The target is the 50S ribosomal protein L7ae-like protein from Clostridiaceae.

Target sequence: MTDRLEGKKVVGLKQSIKAIRNNMDKKIYLAKDCDGKILKQIEDAADGRTLENIVYVDTMKELGTLCGIDVGATIAVVLHEQE

Starting minibinder sequence: SNSERAAWRFLSPLLKILSRLLESAKSPEEAYAYRDIAKAIVAANISGDLRKNYSDFIEEIVDRYLKKRAQ

The predicted pose of the binder on its target:
């Protein structure tokens, strides 16, 4: 069953990296058919923090649909709500 | 949120049109012009953090397309 991207989110690599650097990543969605270097880029942004909450989606097209858009997305991050 | 989800769906036609224009681009300069037009439309209609996300995503779409064509 596919998790829907509910709540506040960012879409795309640059904003996802920003969110990960700020420890705001509640859940990370990554497309399997995207550039293989993207995983390394987000791991670098985590700066030694283990990213254990990654959901892999088969294609960029499917991830775009989860985001509510007609264009493929490589990555999206659902954000924490600050307490 | 429903409002954020609706905003992404509102901009979806813009993103689809951008993709089609990129298919016809003859040079990186044309692709960059399309990028700038799309970003200008976003800037005129969206503010704050959503503007930044949409603008950054538009650049990523253009870069993805240019990399694909370079191969």
């Amino acid at each position: 069953m596919t998790d829907r991207l509910e709540g506040k989110k960012v879409v795309g690599l640059k904003q996802s990296i920003k969110a990960i650097r700020n420890n705001m990543d509640k859940k990370i969605y990554l497309a399997k058919d995207c550039d293989g270097k993207i995983l390394k880029q987000i791991e670098d942004a985590a700066d030694g923090r283990t990213l254990e909450n990654i959901v892999y989606v088969d294609t960029m097209k499917e991830l775009g649909t989860l985001c509510g858009i007609d264009v493929g997305a490589t990555i999206a991050v659902v954000l924490h709500e600050q307490e | 949120s429903n409002s954020e989800r609706a905003a992404w769906r509102f901009l979806s036609p813009l993103l689809k049109i951008l993709s089609r224009l990129l298919e016809s681009a003859k040079s990186p300069e044309e692709a960059y012009a399309y990028r700038d037009i799309a970003k200008a439309i976003v800037a005129a209609n969206i503010s704050g953090d959503l503007r930044k996300n949409y603008s950054d995503f538009i650049e990523e779409i253009v870069d993805r397309y240019l990399k694909k064509r370079a191969q």

All structures and outcomes here are computed predictions, and none has been confirmed by experiment.

## Design 1: positions 60 and 64

In the binder's third helix, Glu60 goes to Ala and Arg64 to Glu. Glu60 lies against target Gly12 and Leu13 and hydrogen-bonds to the backbone of Leu13 and Lys14, while Arg64 bonds to the backbone of target Gly72. Predicted binding is far weaker, so the starting design remains the incumbent. The variant has no reliable docked position, plausibly because both backbone anchors are removed together.

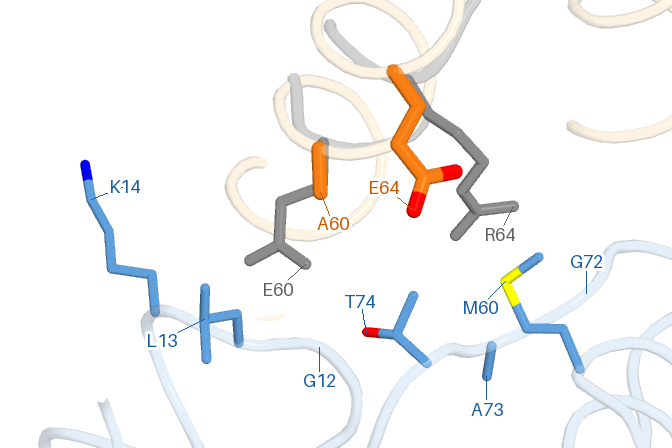
Glu60 to Ala and Arg64 to Glu, overlaid on the earlier pose near target Gly12, Leu13, Lys14 and Gly72, with old side chains gray, new ones orange and target residues blue. Only one of the repeated predictions is pictured each time, with dashes for its possible hydrogen bonds; the text goes by what most predictions agree on, which may be fewer bonds.

## Design 2: positions 16 and 19

The first helix takes Lys16 to Asn and Ser19 to Val. Lys16 rests on target Asp70, and Ser19 only grazes target Val71. The pair is predicted to be advantageous and becomes the incumbent. Val19 now sits against Val71, which Asn16 just brushes. Better hydrophobic contact is a likely reason, although neither mutation is tested alone.

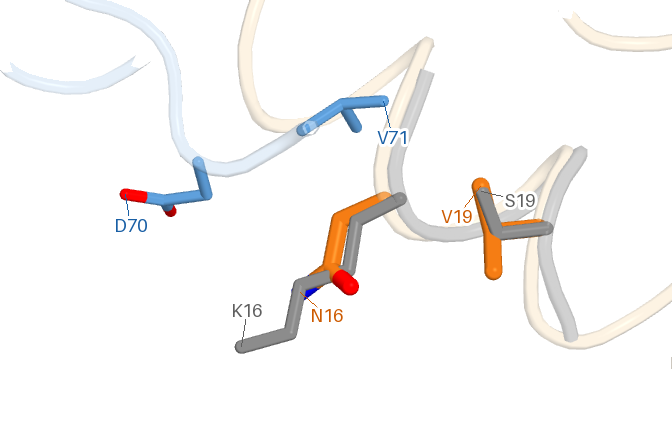
Lys16 to Asn and Ser19 to Val beside target Asp70 and Val71.

## Design 3: position 8

Trp8 to Glu replaces a first-helix ring that lies against target Lys9, Val11 and Ile69. This design outperforms the incumbent in silico and is carried forward. Glu8 forms salt bridges with target Arg4 and Lys9 and contacts Gly68, while binder Phe57 loses touch with target Gly12. Matching the charge of this basic patch appears to be worth more than covering it with an aromatic ring.

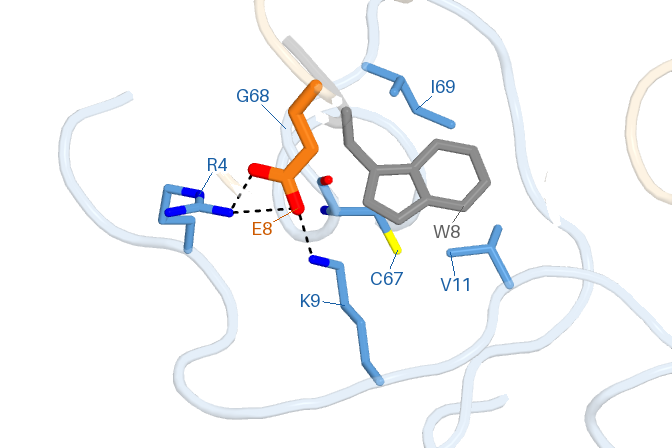
Trp8 to Glu among target Arg4, Lys9, Val11, Gly68 and Ile69.

## Design 4: position 47

Ser47 to Gly alters a binder loop residue with no persistent target contact. The mutation is predicted to be tolerated, with essentially no change, and is not kept. Glycine makes no lasting contact either, which probably explains the indifference.

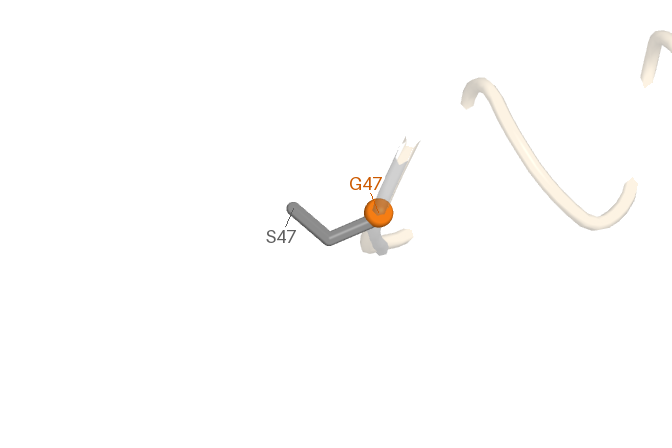
Ser47 to Gly, with no target residue near enough to draw.

## Design 5: positions 4 and 64

Glu4 to Phe, early in the first helix, comes with Arg64 to Leu. Glu4 leans on target Lys8, and Arg64 hydrogen-bonds to the backbone of target Gly72. Together they are expected to reduce affinity, and the incumbent stands. Phe4 still meets Lys8, but Leu64 merely skims target Met60. The lost hydrogen bond is a reasonable suspect, as is removing an acid beside a lysine.

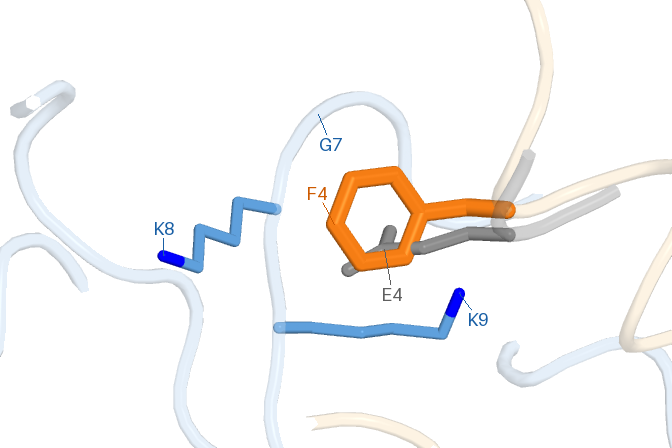
Glu4 to Phe next to target Gly7, Lys8 and Lys9.

## Design 6: positions 8 and 60

The mutations are Glu8 to Leu and Glu60 to Pro. Glu8 pairs with target Arg4 and Lys9, and Glu60 holds the target backbone at Leu13 and Lys14. The design underperforms severely in silico and is dropped. No dependable complex emerges. Both carboxylates are gone, and proline may also distort the third helix.

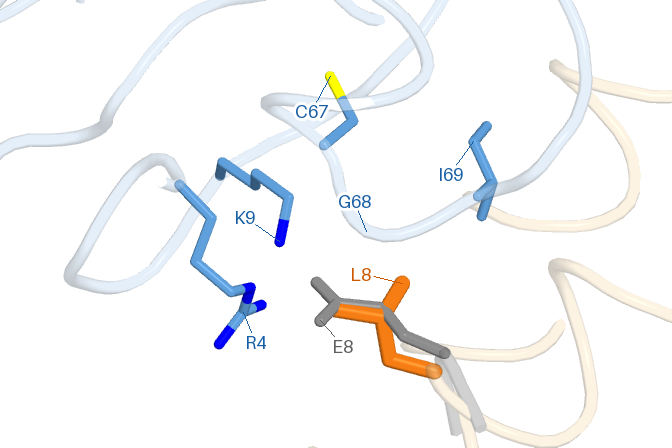
Glu8 to Leu, overlaid on the earlier pose near target Arg4, Lys9 and Gly68.

## Design 7: position 57

Phe57 to Trp enlarges a third-helix ring seated on target Val11, Ile69 and Ala73. Predicted binding is weaker, so phenylalanine stays. Tryptophan reaches the same residues, and binder Leu11 gains contact with Ile69. However, binder Glu4, Ile61 and Arg64 lose their hold on target Lys8, Val71 and Gly72, respectively. The bigger ring seems to fit only by unsettling the rest of the interface.

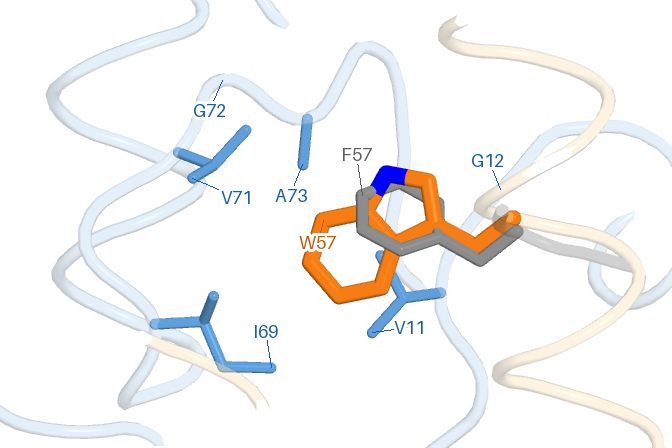
Phe57 to Trp amid target Val11, Ile69, Val71 and Ala73.

## Design 8: positions 8, 52 and 53

Glu8 to Trp is combined with Lys52 to His and Asn53 to Ile in the third helix. Glu8 bridges to target Arg4 and Lys9, and Lys52 sits near the similarly charged target Lys14. Asn53 touches target Val10 and Gln15 and hydrogen-bonds to the Val11 backbone. The combination is predicted to be very damaging and is discarded.

Trp8 resumes its old contacts at the expense of the salt bridges, and His52 scarcely reaches Gln15. Ile53 keeps the packing, but its side chain cannot hydrogen-bond. Design 3 suggests that tryptophan accounts for some of the loss, and the missing backbone bond may add to it.

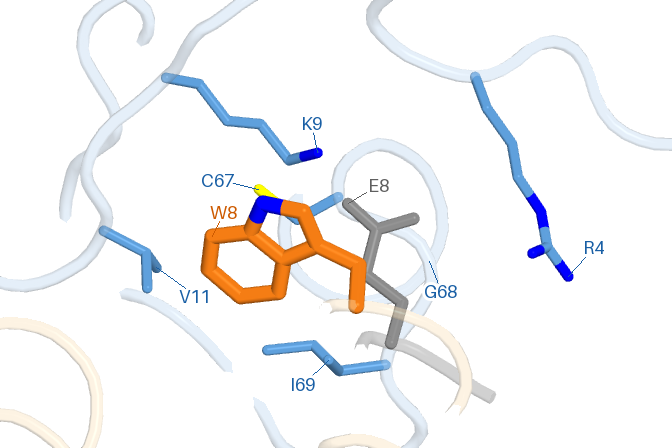
Glu8 to Trp among target Arg4, Lys9, Val11 and Ile69.

## Design 9: position 11

Leu11 to Phe changes a first-helix residue that has no consistent contact with the target. Predicted binding is stronger, making this the incumbent. Phe11 only brushes target Ile69. Binder Phe57 regains target Gly12, while binder Glu4 and Glu8 ease away from target Lys8 and Gly68, respectively. The helices may settle a little differently, but the contacts do not clearly explain the gain.

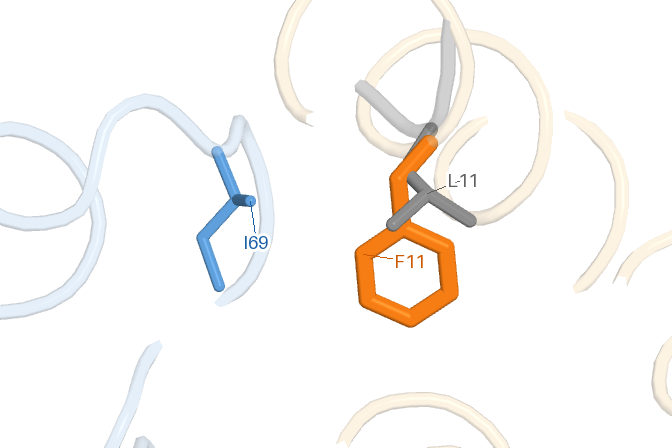
Leu11 to Phe beside target Ile69.

## Design 10: positions 8, 56 and 57

This design carries Glu8 to Gln, Asp56 to Asn and Phe57 to Arg. Glu8 pairs with target Arg4 and Lys9, and Asp56, in the third helix, with target Lys14. Phe57 covers target Val11, Gly12, Ile69 and Ala73. A large reduction in affinity is expected, and the incumbent is unchanged. The binder cannot be placed with confidence. Neutralizing both acids and pushing a charge onto a hydrophobic patch could each contribute.

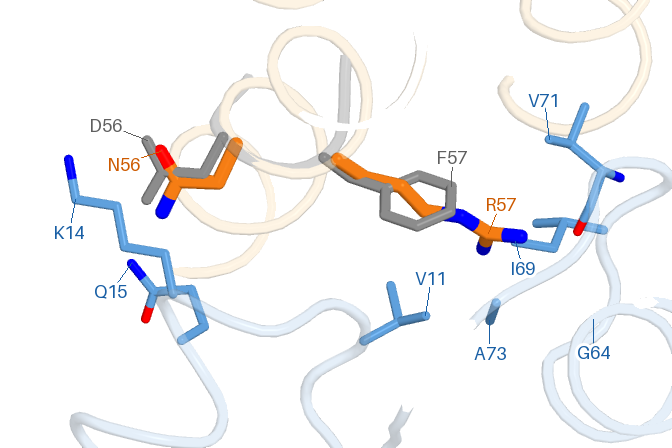
Phe57 to Arg and Asp56 to Asn, overlaid on the earlier pose near target Val11, Lys14, Gln15, Ile69 and Ala73.

## Design 11: position 56

Asp56 to Gln replaces the acid that forms a salt bridge with target Lys14 and a hydrogen bond with Gln15. It underperforms in silico, and aspartate is retained. Gln56 lies against both residues and still bonds to Gln15, but the salt bridge is gone. Binder Arg5 and Asn53 add packing on target Arg4 and Val11, respectively, without making up the loss, so the negative charge probably matters.

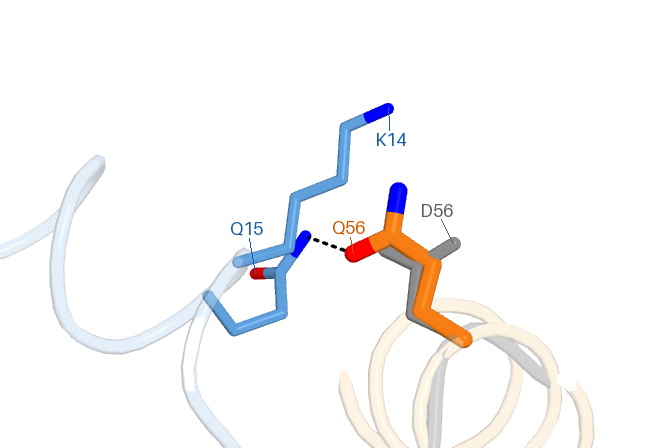
Asp56 to Gln facing target Lys14 and Gln15.

## Design 12: positions 16, 19 and 53

Here the mutations are Asn16 to Arg, Val19 to Ile and Asn53 to Tyr. In the incumbent, Asn16 hydrogen-bonds to target Asp70, Val19 lightly touches target Val71, and Asn53 bonds to the backbone of target Val11. Predicted binding is much weaker, and none is kept. There is no trustworthy pose to inspect. Tyrosine may be too bulky for the asparagine's niche, though its effect cannot be separated from the others.

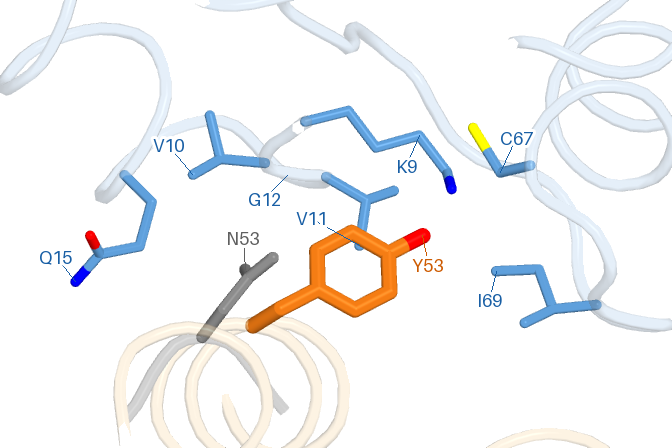
Asn53 to Tyr, overlaid on the earlier pose near target Val10, Val11 and Gln15.

## Design 13: positions 5, 53 and 56

Arg5 to Asn, in the first helix, joins Asn53 to Val and Asp56 to His. Arg5 and Asp56 form salt bridges with target Glu6 and Lys14, respectively, and Asn53 engages the backbone of target Val11. The set is predicted to be highly damaging, so the incumbent holds. The docking is uncertain, perhaps because the replacements are poorly equipped to reproduce those polar interactions.

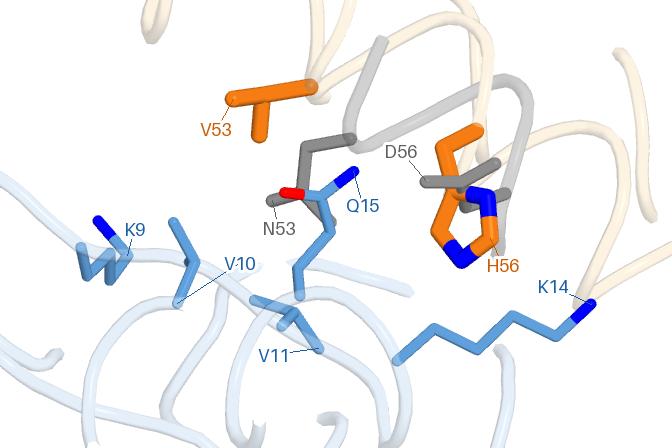
Asn53 to Val and Asp56 to His near target Val10, Val11, Lys14 and Gln15.

## Design 14: positions 5 and 60

Arg5 to Lys is paired with Glu60 to Gln. Arg5 bridges to target Glu6, while Glu60 bonds to the backbone of target Leu13 and Lys14. In silico the design underperforms by a wide margin and is set aside. It finds no convincing binding mode. Since lysine preserves the charge at position 5, suspicion falls on Gln60: a neutral amide should suit consecutive backbone NH groups less well than a carboxylate. That mutation is not isolated, however.

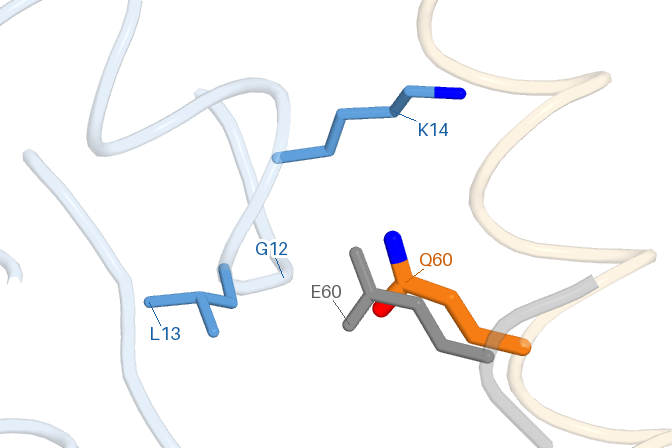
Glu60 to Gln beside target Gly12, Leu13 and Lys14.

## Design 15: positions 4, 5 and 12

The first helix receives Glu4 to Gln, Arg5 to Thr and Ser12 to Met. Glu4 skims target Gly7, Lys8 and Lys9, and Arg5 pairs with target Glu6. Ser12 sits on target Ile69 and hydrogen-bonds to the backbone and side chain of Asp70. These mutations are expected to reduce affinity sharply and are not adopted.

Gln4 contacts Lys8 and bonds to the Lys9 backbone, but Thr5 disengages. Met12 lies on target Gly68 and Ile69 without bonding to Asp70. The polar losses at positions 5 and 12 probably outweigh any gain.

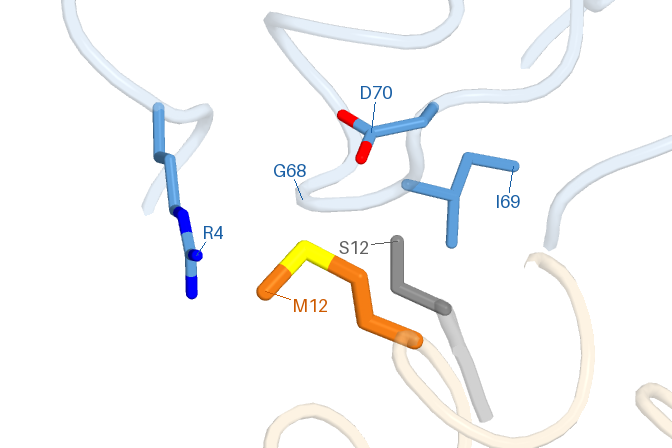
Ser12 to Met near target Arg4, Gly68, Ile69 and Asp70.

## Design 16: position 15

Leu15 to Ile reshapes a first-helix side chain that spans target Ile69 and Val71. Predicted binding is far weaker, and leucine remains. Ile15 keeps only Val71, and binder Ser12 loses both Ile69 and its bond to the target Asp70 backbone. New contacts from binder Phe11 to Ile69 and Phe57 to Val71 do not compensate. Branching closer to the helix backbone apparently spoils the fit against this target loop.

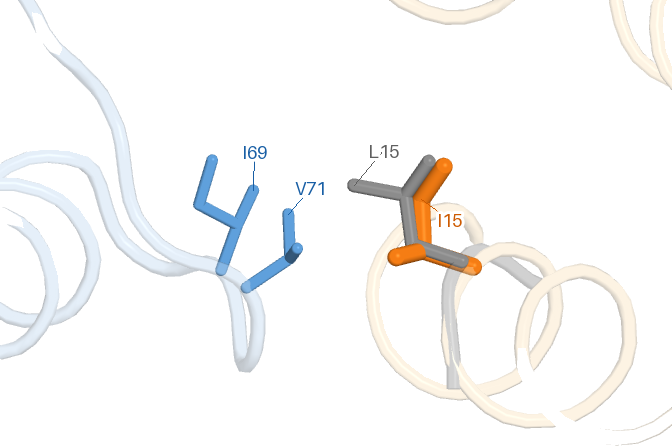
Leu15 to Ile beside target Ile69 and Val71.

## Design 17: positions 4, 16 and 63

Glu4 to Gln and Asn16 to Lys accompany Asp63 to Glu in the third helix. Glu4 grazes target Gly7 through Lys9, Asn16 hydrogen-bonds to target Asp70, and Asp63 has no regular partner on the target. The combination is expected to enhance affinity and becomes the incumbent. Gln4 bonds to the Lys9 backbone, Lys16 rests on Asp70, and Glu63 stays unengaged. The backbone bond and a positive charge near Asp70 are both plausible contributors, but neither can be credited alone.

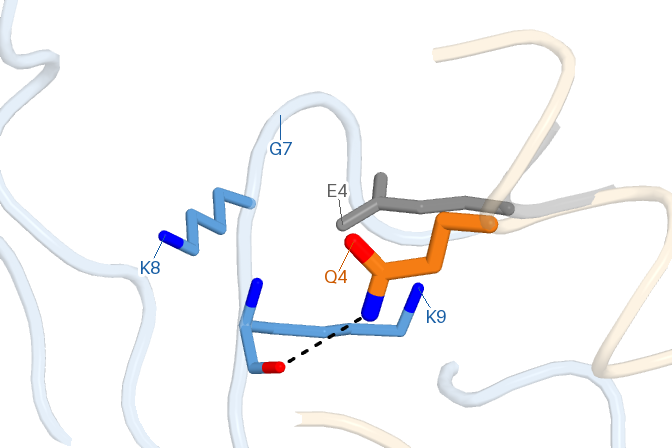
Glu4 to Gln alongside target Gly7, Lys8 and Lys9.

## What the target wants from a binder

Design 17 is the best of the series, with far stronger predicted binding than the start. It carries Glu4 to Gln, Trp8 to Glu, Leu11 to Phe, Ser19 to Val and Asp63 to Glu.

Final sequence: SNSQRAAERFFSPLLKILVRLLESAKSPEEAYAYRDIAKAIVAANISGDLRKNYSDFIEEIVERYLKKRAQ

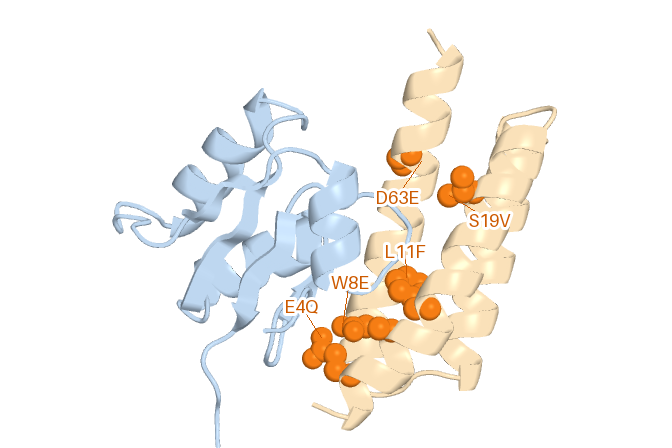
The whole final complex, with the target pale blue, the binder pale orange and side chains that differ from the start shown as orange spheres.

The predictions favor a closely fitted hydrophobic center, with binder Leu15 and Phe57, flanked by Val19 and Ile61, covering target Val11, Ile69, Val71 and Ala73. Shape matters here, since Ile15 and Trp57 each weaken predicted binding. At the edge, phenylalanine is preferred to leucine at binder position 11, for unclear reasons.

Around that center, they favor acids facing the target's basic residues: binder Glu8 for Arg4 and Lys9, and binder Asp56 for Lys14. Single mutations support both choices.

They also favor polar side chains that bond to exposed target backbone, namely binder Ser12, Asn53, Glu60, Arg64 and perhaps Gln4, along with Arg5 opposite target Glu6. This evidence comes from combined mutations and is less certain for any one position. The changes to avoid are neutralizing the interface acids at 8, 56 and 60, trading backbone-binding side chains for hydrophobic ones, and adding bulk or charge at position 57.